Design review of a minibinder against a bacterial aldolase

The target is 2-dehydro-3-deoxyphosphogluconate aldolase/(4S)-4-hydroxy-2-oxoglutarate aldolase from Pseudomonadota.

Target sequence: MDKAVSLEAIRSSRIVAIIRENDPDIALNAAMACYESGITCIEVALTTPRGLHVIERLAKVANLTVGAGTVLDAQTAASAIHAGATFLLSPAVVPEMIRACSKYGVVSVPGAFTATETLSALEAGADIVKIFPAKTGGPDYIASLAAPFPQAVFMPSGGVSSENLDQWFVRGVIAVGVGGYLTADAASGDYAAVSEKARRLVAAAHTLKLGPAR

Starting binder, the first reference: SARRAMRRAFRELRRVYRRNERVLRAKGHGGPYEVYEELYRSASPASYAFLARRARRFARRVRRALRQ

Predicted structure:
């Protein structure tokens, strides 16, 4: 795998759809609704039952970049990579996940919130630092956190919608993770609503001026 | 009914896809087709109308690809 390809796919998309569902068929339906509406980067949270199967199916979809979320150890990282994930996310700094990503040429996206956690992620070799929950500090917090880490690349997650998408693209932000706003109606089978929100996000991302990463 | 519409749409999609599978896989349509087949097999009433529309749209896309 070539992590440069996945990094560019994430940067070009601006949006990573976070799919976390209690049923693998709901997850696949939600993912396809996002994909058909123009979202090209999808994270399947491994709290999703049969999440590796969902990843395997989505990895075969042309022009779709698929990642695994909630990767908590090296064994899960290896399994997700073998299923076809090309970026892996964790809710915290998980050095063994980051090392697995490095070995296989897969993008690592560990979670952090504080400067100490950001430094720990960078020391372990993280490619992107996920800031979660992003809403707690807002875009100004991320801008402040980014100042001492000009080498770091960030992905805010938590509280992102089509109405505030542009606000998150402060210096160093390559993309945003979008979960609940986008997929809230999937559990009730309203995939048309998922599609509508995906189109709103893609439209909002399209109007962004490039320049969030240096 | 929504279920019958879905079944008709997938029957037509399957016919077109399977007759042309090698060409359509080379054009990048294999992955989406496999996902749709899985979703069809496990479809619930909440998804019937959505899957019918999705299958019809995909069938039109693959027919266009075959003409090019």

Every structure and outcome here reflects how a prediction model sees the interface, and none comes from an experiment.

V16L+E21R is far less likely to bind than the reference, by the model. The binder's Val16 and Glu21 lie in helix 1 and make no steady contact with the target, yet the variant cannot be placed with confidence. The contacts do not explain the loss.

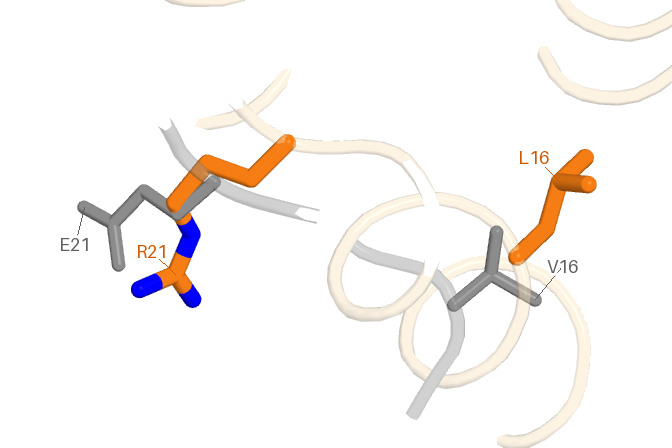
V16L+E21R, with no target residue near enough to draw; close-ups show old side chains in gray, new ones in orange and target residues in blue. In every panel, a dashed line is a polar contact in that particular model; the discussion ignores those that don't recur across predictions.

L39Y+R54S is predicted to be highly damaging. In the reference, Leu39 of helix 2 rests against the target's Leu28 and Asn29, while Arg54 of helix 3 hydrogen-bonds to target Asn29 and forms a salt bridge with target Glu36. No reliable binding mode remains. Tyrosine may be too bulky, and serine is probably too short to reach arginine's partners.

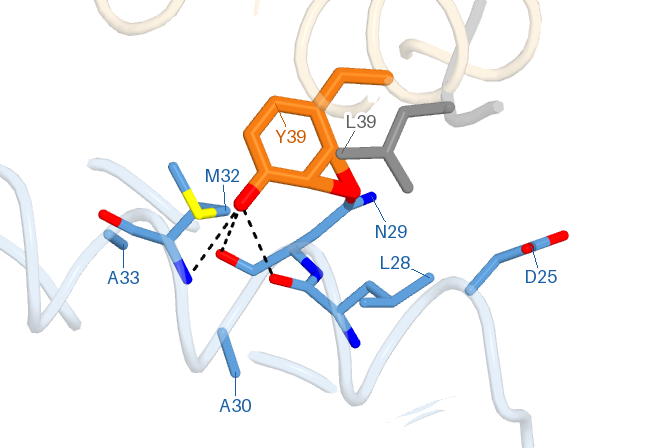
L39Y, with target residues including Leu28, Asn29 and Met32.

With R54Q+V62L, both in helix 3, the binder is predicted to bind more weakly. It adopts a different pose, in which its Gln54 only grazes the target's Pro148 and Pro150. Binder position 62 has no steady contact before or after, so losing the charge that paired with target Glu36 is the likelier cause.

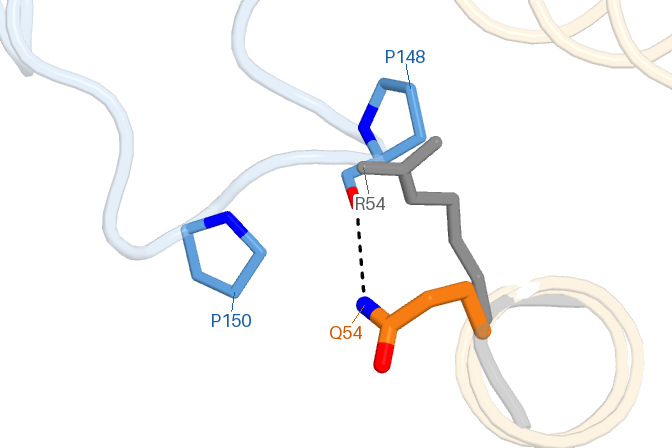
R54Q near target Pro148 and Pro150, with the old binder laid onto the new pose.

The model finds G28R+E38R much less likely to bind. The binder's loop residue Gly28 only brushes target Ala62, but Glu38 in helix 2 hydrogen-bonds to the target's His53 and pairs with its Arg57. An arginine here would face another positive charge, which may be why no convincing complex emerges.

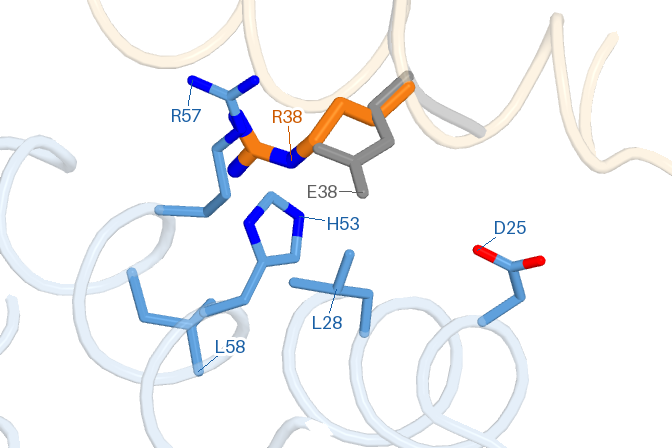
E38R laid onto the reference pose, near target Asp25, His53 and Arg57.

G31K+R53P is predicted to bind far more weakly. Gly31 in binder helix 2 lightly touches target Lys60 and Val61, and Arg53 in binder helix 3 skims target Ala192. The variant's placement is uncertain. With so little contact to lose, the cause may be structural: proline disrupts helices, and lysine needs much more room than glycine.

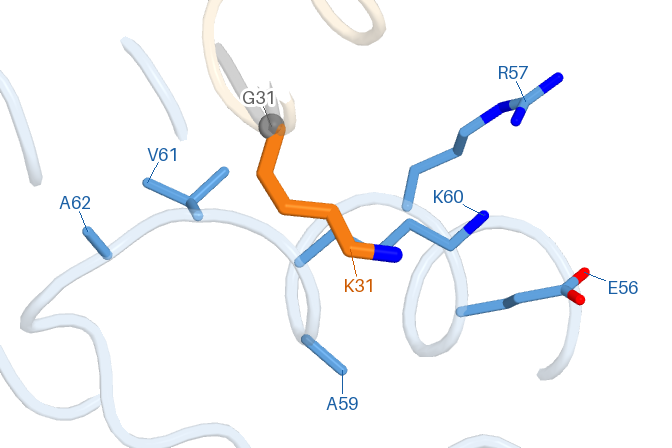
G31K laid onto the reference pose, near target Lys60, Val61 and Ala62.

S47A+F50W is predicted to be strongly advantageous and becomes the reference. In binder helix 3, Trp50 keeps phenylalanine's packing against target Tyr191 and Ala192, extends to target Ala33 and hydrogen-bonds to target Asn29. The binder's Ala47 touches Tyr191 less than serine did. Elsewhere, binder Leu39 gains contact with target Asp25, and binder Arg54 gives up its hydrogen bonds to Asn29. The larger indole ring, with its NH donor, plausibly drives the gain, although the two changes are not tested apart.

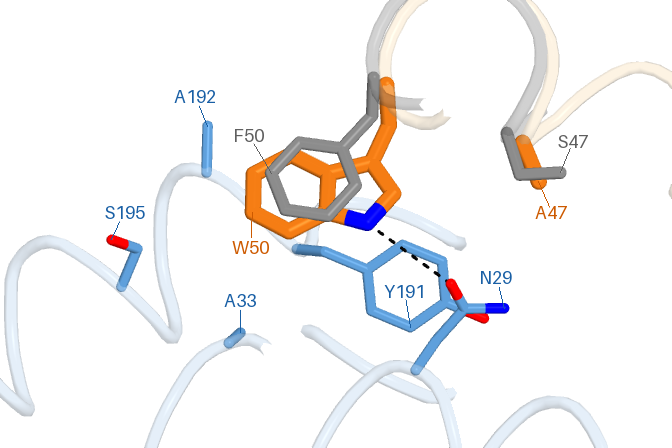
S47A+F50W, with target Asn29, Ala33, Tyr191, Ala192 and Ser195.

Against this new reference, G28E+E34D is far less likely to bind, by the model. Glu34 in binder helix 2 forms a salt bridge with target Lys60 in the reference, whereas the variant has no dependable pose. Aspartate keeps the charge but may lack the reach, and replacing the binder's Gly28 could strain its loop.

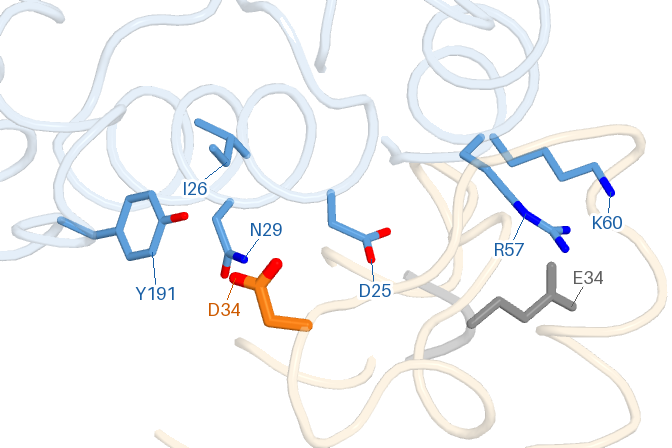
E34D laid onto the reference pose, with target residues including Arg57 and Lys60.

Much weaker binding is predicted for Y36L+W50Y. Tyr36 in binder helix 2 lies against target Met32 and Glu36 and hydrogen-bonds to the latter, while leucine holds no steady contact. Of tryptophan's partners, the binder's Tyr50 keeps only target Tyr191. Binder Arg54 regains contact with target Asn29 and Met32, apparently too little to offset two weakened aromatic sites.

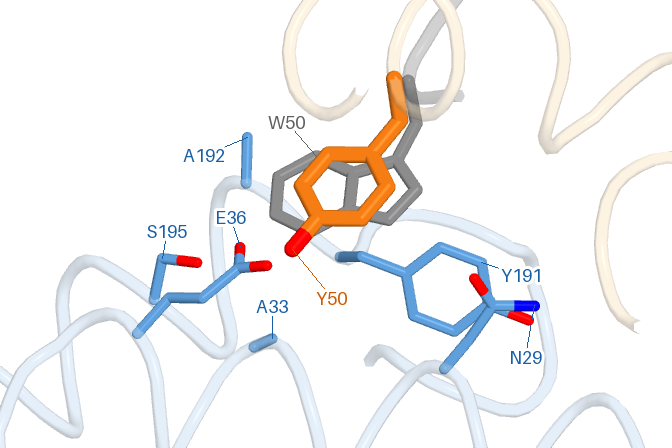
W50Y, with target residues including Asn29, Ala33 and Tyr191.

E38Y+W50R is predicted to be severely damaging. The changes remove the binder's acidic partner for target Arg57 and the ring that lies against target Ala33, Tyr191 and Ala192. The model cannot settle on a complex, and either loss could be responsible.

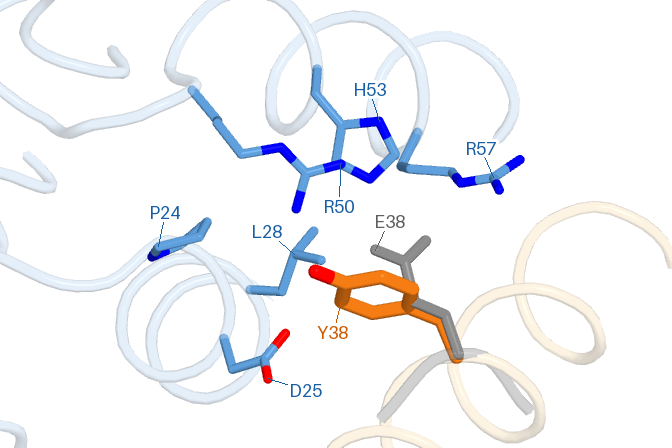
E38Y laid onto the reference pose, near target Asp25, Leu28, His53 and Arg57.

By the model, E38A+R54E makes binding far less likely. Alanine cannot make binder Glu38's polar bonds to target His53 and Arg57, and glutamate at binder position 54 would repel target Glu36, which arginine attracts. Removing two salt bridges at once probably explains why no trustworthy pose is found.

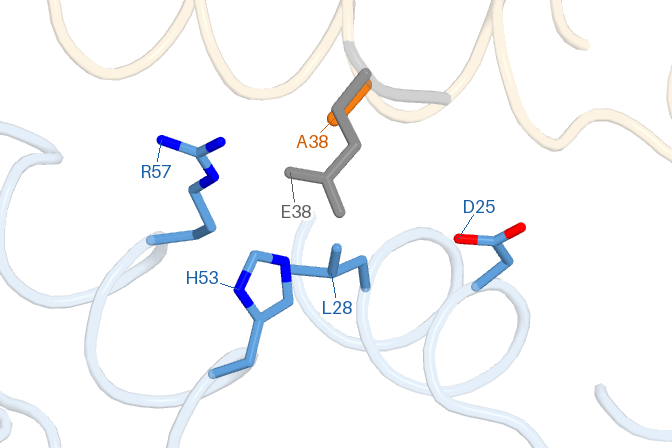
E38A laid onto the reference pose, with target Asp25, Leu28, His53 and Arg57.

P32V+S44T is predicted to bind more tightly, and both changes are carried forward in the reference. Near the start of binder helix 2, Pro32 rests on target Val61, whereas Val32 packs against target Met32, joining the binder's Val35 and Tyr36 around that nonpolar side chain. Binder loop position 44 makes no steady contact as serine or threonine. Valine is thus the likelier contributor, though an effect on the loop cannot be excluded.

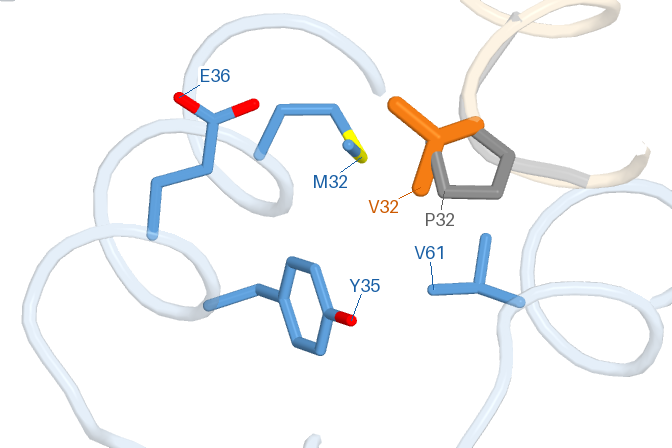
P32V, with target Met32, Tyr35, Glu36 and Val61.

For G28A+E38S, the prediction is much weaker binding. The binder's Ala28 grazes target Ala62 just as glycine does, but its Ser38 scarcely reaches target His53 and Arg57, losing glutamate's hydrogen bond and salt bridge. A salt bridge from binder Arg61 to target Glu36 also goes. This suggests that position 38 needs length and negative charge as well as polarity.

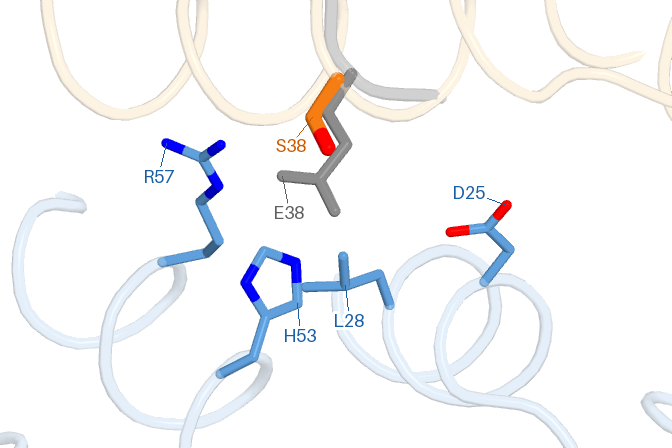
E38S, with target Asp25, Leu28, His53 and Arg57.

V32T+Y36H is far less likely to bind, according to the model. The binder's Thr32 only skims target Met32 and Val61, and its His36 hardly meets target Glu36, which trades its salt bridge with binder Arg61 for one with binder Arg57. Both new side chains are more polar, and histidine is shorter than tyrosine, so they probably cover the target's Met32 poorly.

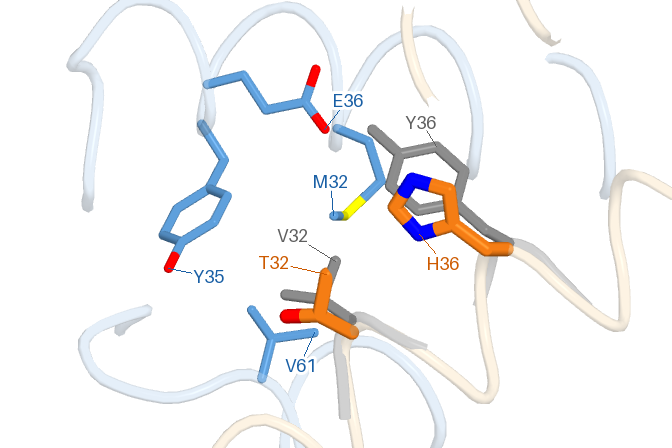
V32T+Y36H, with target Met32, Tyr35, Glu36 and Val61.

The model predicts W50I+R53M to be very damaging. Binder Ile50 retains target Tyr191 but loses target Asn29, Ala33 and Ala192, and binder Met53 makes no lasting contact. The binder's Arg54 recovers its hydrogen bonds to Asn29, while its Tyr36 packing and Arg61 salt bridge with target Glu36 are lost. Hydrophobicity alone seems a poor substitute for the indole.

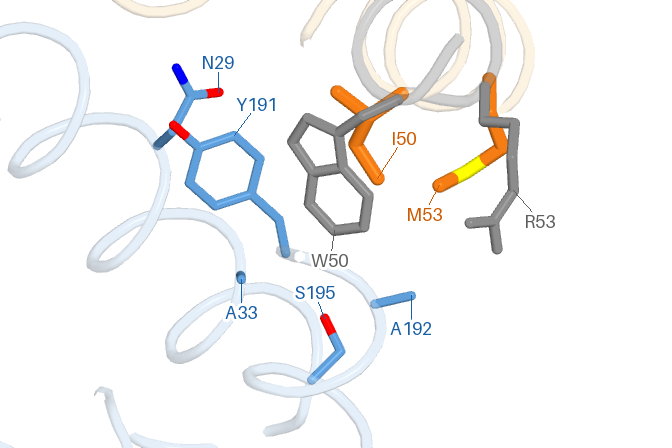
W50I+R53M, with target residues including Asn29, Ala33, Tyr191 and Ala192.

L39R+A46H is predicted to bind much more weakly. Binder Leu39 fits against target Asp25, Leu28 and Asn29, while Ala46 in binder helix 3 just reaches target Ser188 and Gly189. The variant cannot be docked with confidence. Although arginine could in principle pair with Asp25, both replacements may be too large for their sites.

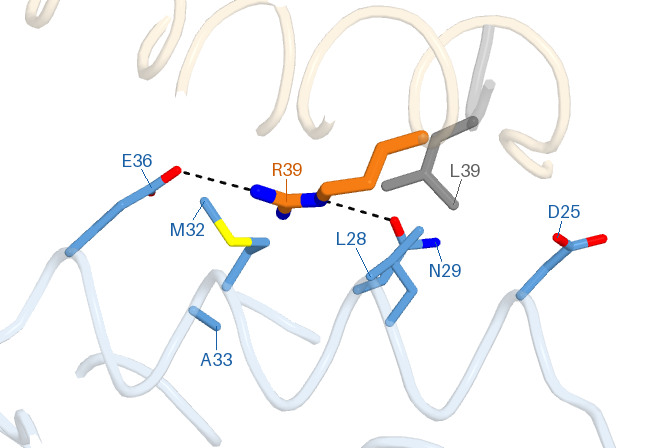
L39R, with target residues including Asp25, Leu28 and Asn29.

With S42R+W50Y, binding is far less likely, by the model. In binder helix 2, Arg42 replaces serine's hydrogen bond to target Asp25 with a salt bridge, but also approaches the target's positively charged Arg50. The binder's Tyr50 again holds only target Tyr191. Binder Gly30 gains a backbone hydrogen bond to target Ala62, while binder Glu34 loses target Lys60. The new bonds do not appear to make up for the repulsion and lost contacts.

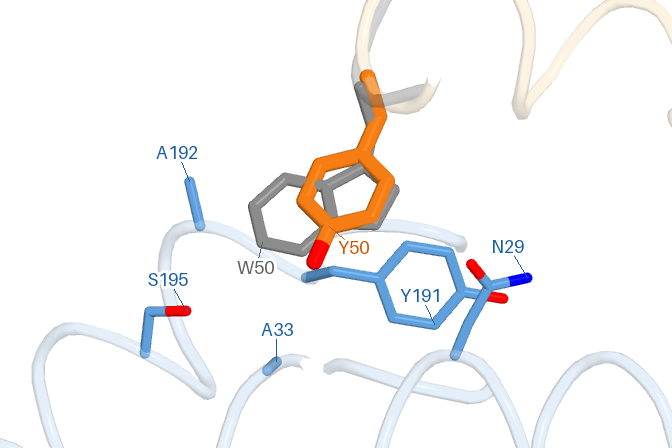
W50Y, with target Asn29, Ala33, Tyr191, Ala192 and Ser195.

W50F+R54V is predicted to be highly damaging, and no credible pose results. Phenylalanine at binder position 50 supports an interface in the starting design, but there binder Arg54 bonds to target Asn29 and Glu36. Here neither side chain can hydrogen-bond to Asn29 or pair with Glu36, which may leave helix 3 poorly anchored.

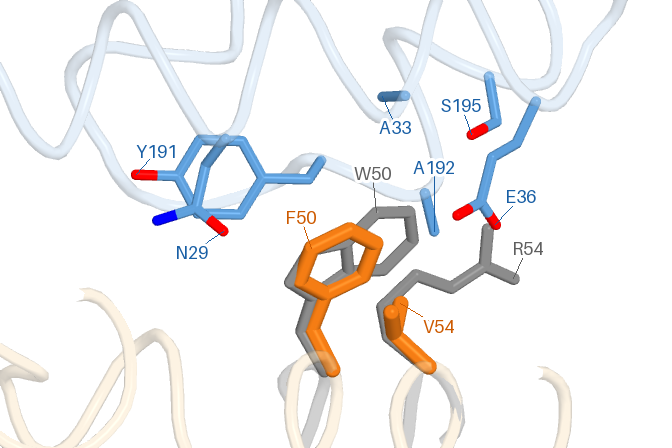
W50F+R54V laid onto the reference pose, near target Asn29, Glu36 and Tyr191.

W50E+L51Q is predicted to bind more weakly. Binder Glu50 touches target Tyr191 but brings a negative charge near target Glu36, and the binder's Val32, Tyr36 and Arg61 each lose a contact. However, binder Gln51 hydrogen-bonds to target Asn29, which leucine only brushed, and binder Arg54 bonds to it again. These bonds may explain why the setback is smaller than in the other variants that replace Trp50.

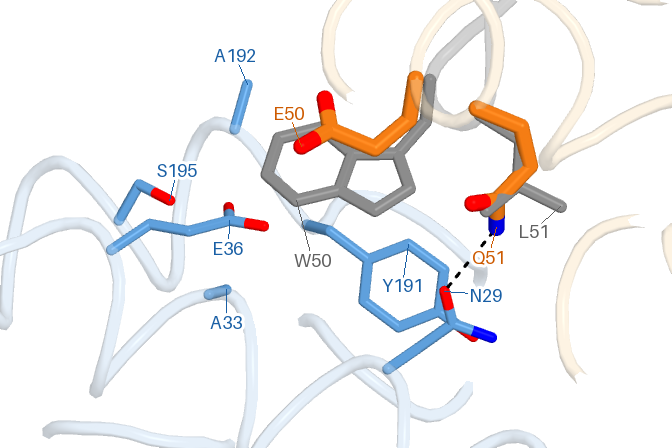
W50E+L51Q, with target residues including Asn29, Glu36 and Tyr191.

The best design overall carries P32V+S44T+S47A+F50W. It has a confidently modelled interface and is predicted to bind far more tightly than the starting binder.

Final sequence: SARRAMRRAFRELRRVYRRNERVLRAKGHGGVYEVYEELYRSATPAAYAWLARRARRFARRVRRALRQ

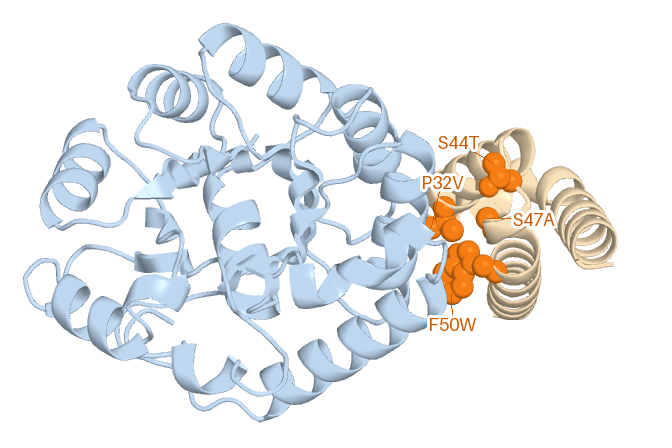
The whole final complex, with the target in pale blue, the binder in pale orange and side chains that differ from the start as orange spheres.

The predictions favor a binder that meets this target with helices 2 and 3. At binder position 50 they favor tryptophan, which packs against target Ala33, Tyr191 and Ala192 while hydrogen-bonding to target Asn29. The binder's Val32, Val35 and Tyr36 supply nonpolar cover for target Met32, with the tyrosine also bonding to target Glu36, and its Leu39 fits against target Leu28 and Asn29. Around this packing, they favor complementary polar groups: binder Glu34 for target Lys60, binder Glu38 for target His53 and Arg57, binder Ser42 for target Asp25, and binder Arg54 and Arg61 for target Glu36.

On the binder, the predictions argue against replacing Trp50, removing or reversing the charges at 38 and 54, shortening 34 or 36, making 32 polar, enlarging 39, and putting proline in helix 3. Variants that replace Gly28 or Gly31 also fare badly. Because every variant pairs two changes, these preferences are inferences, best supported at positions 38, 50 and 54, where several different replacements point the same way.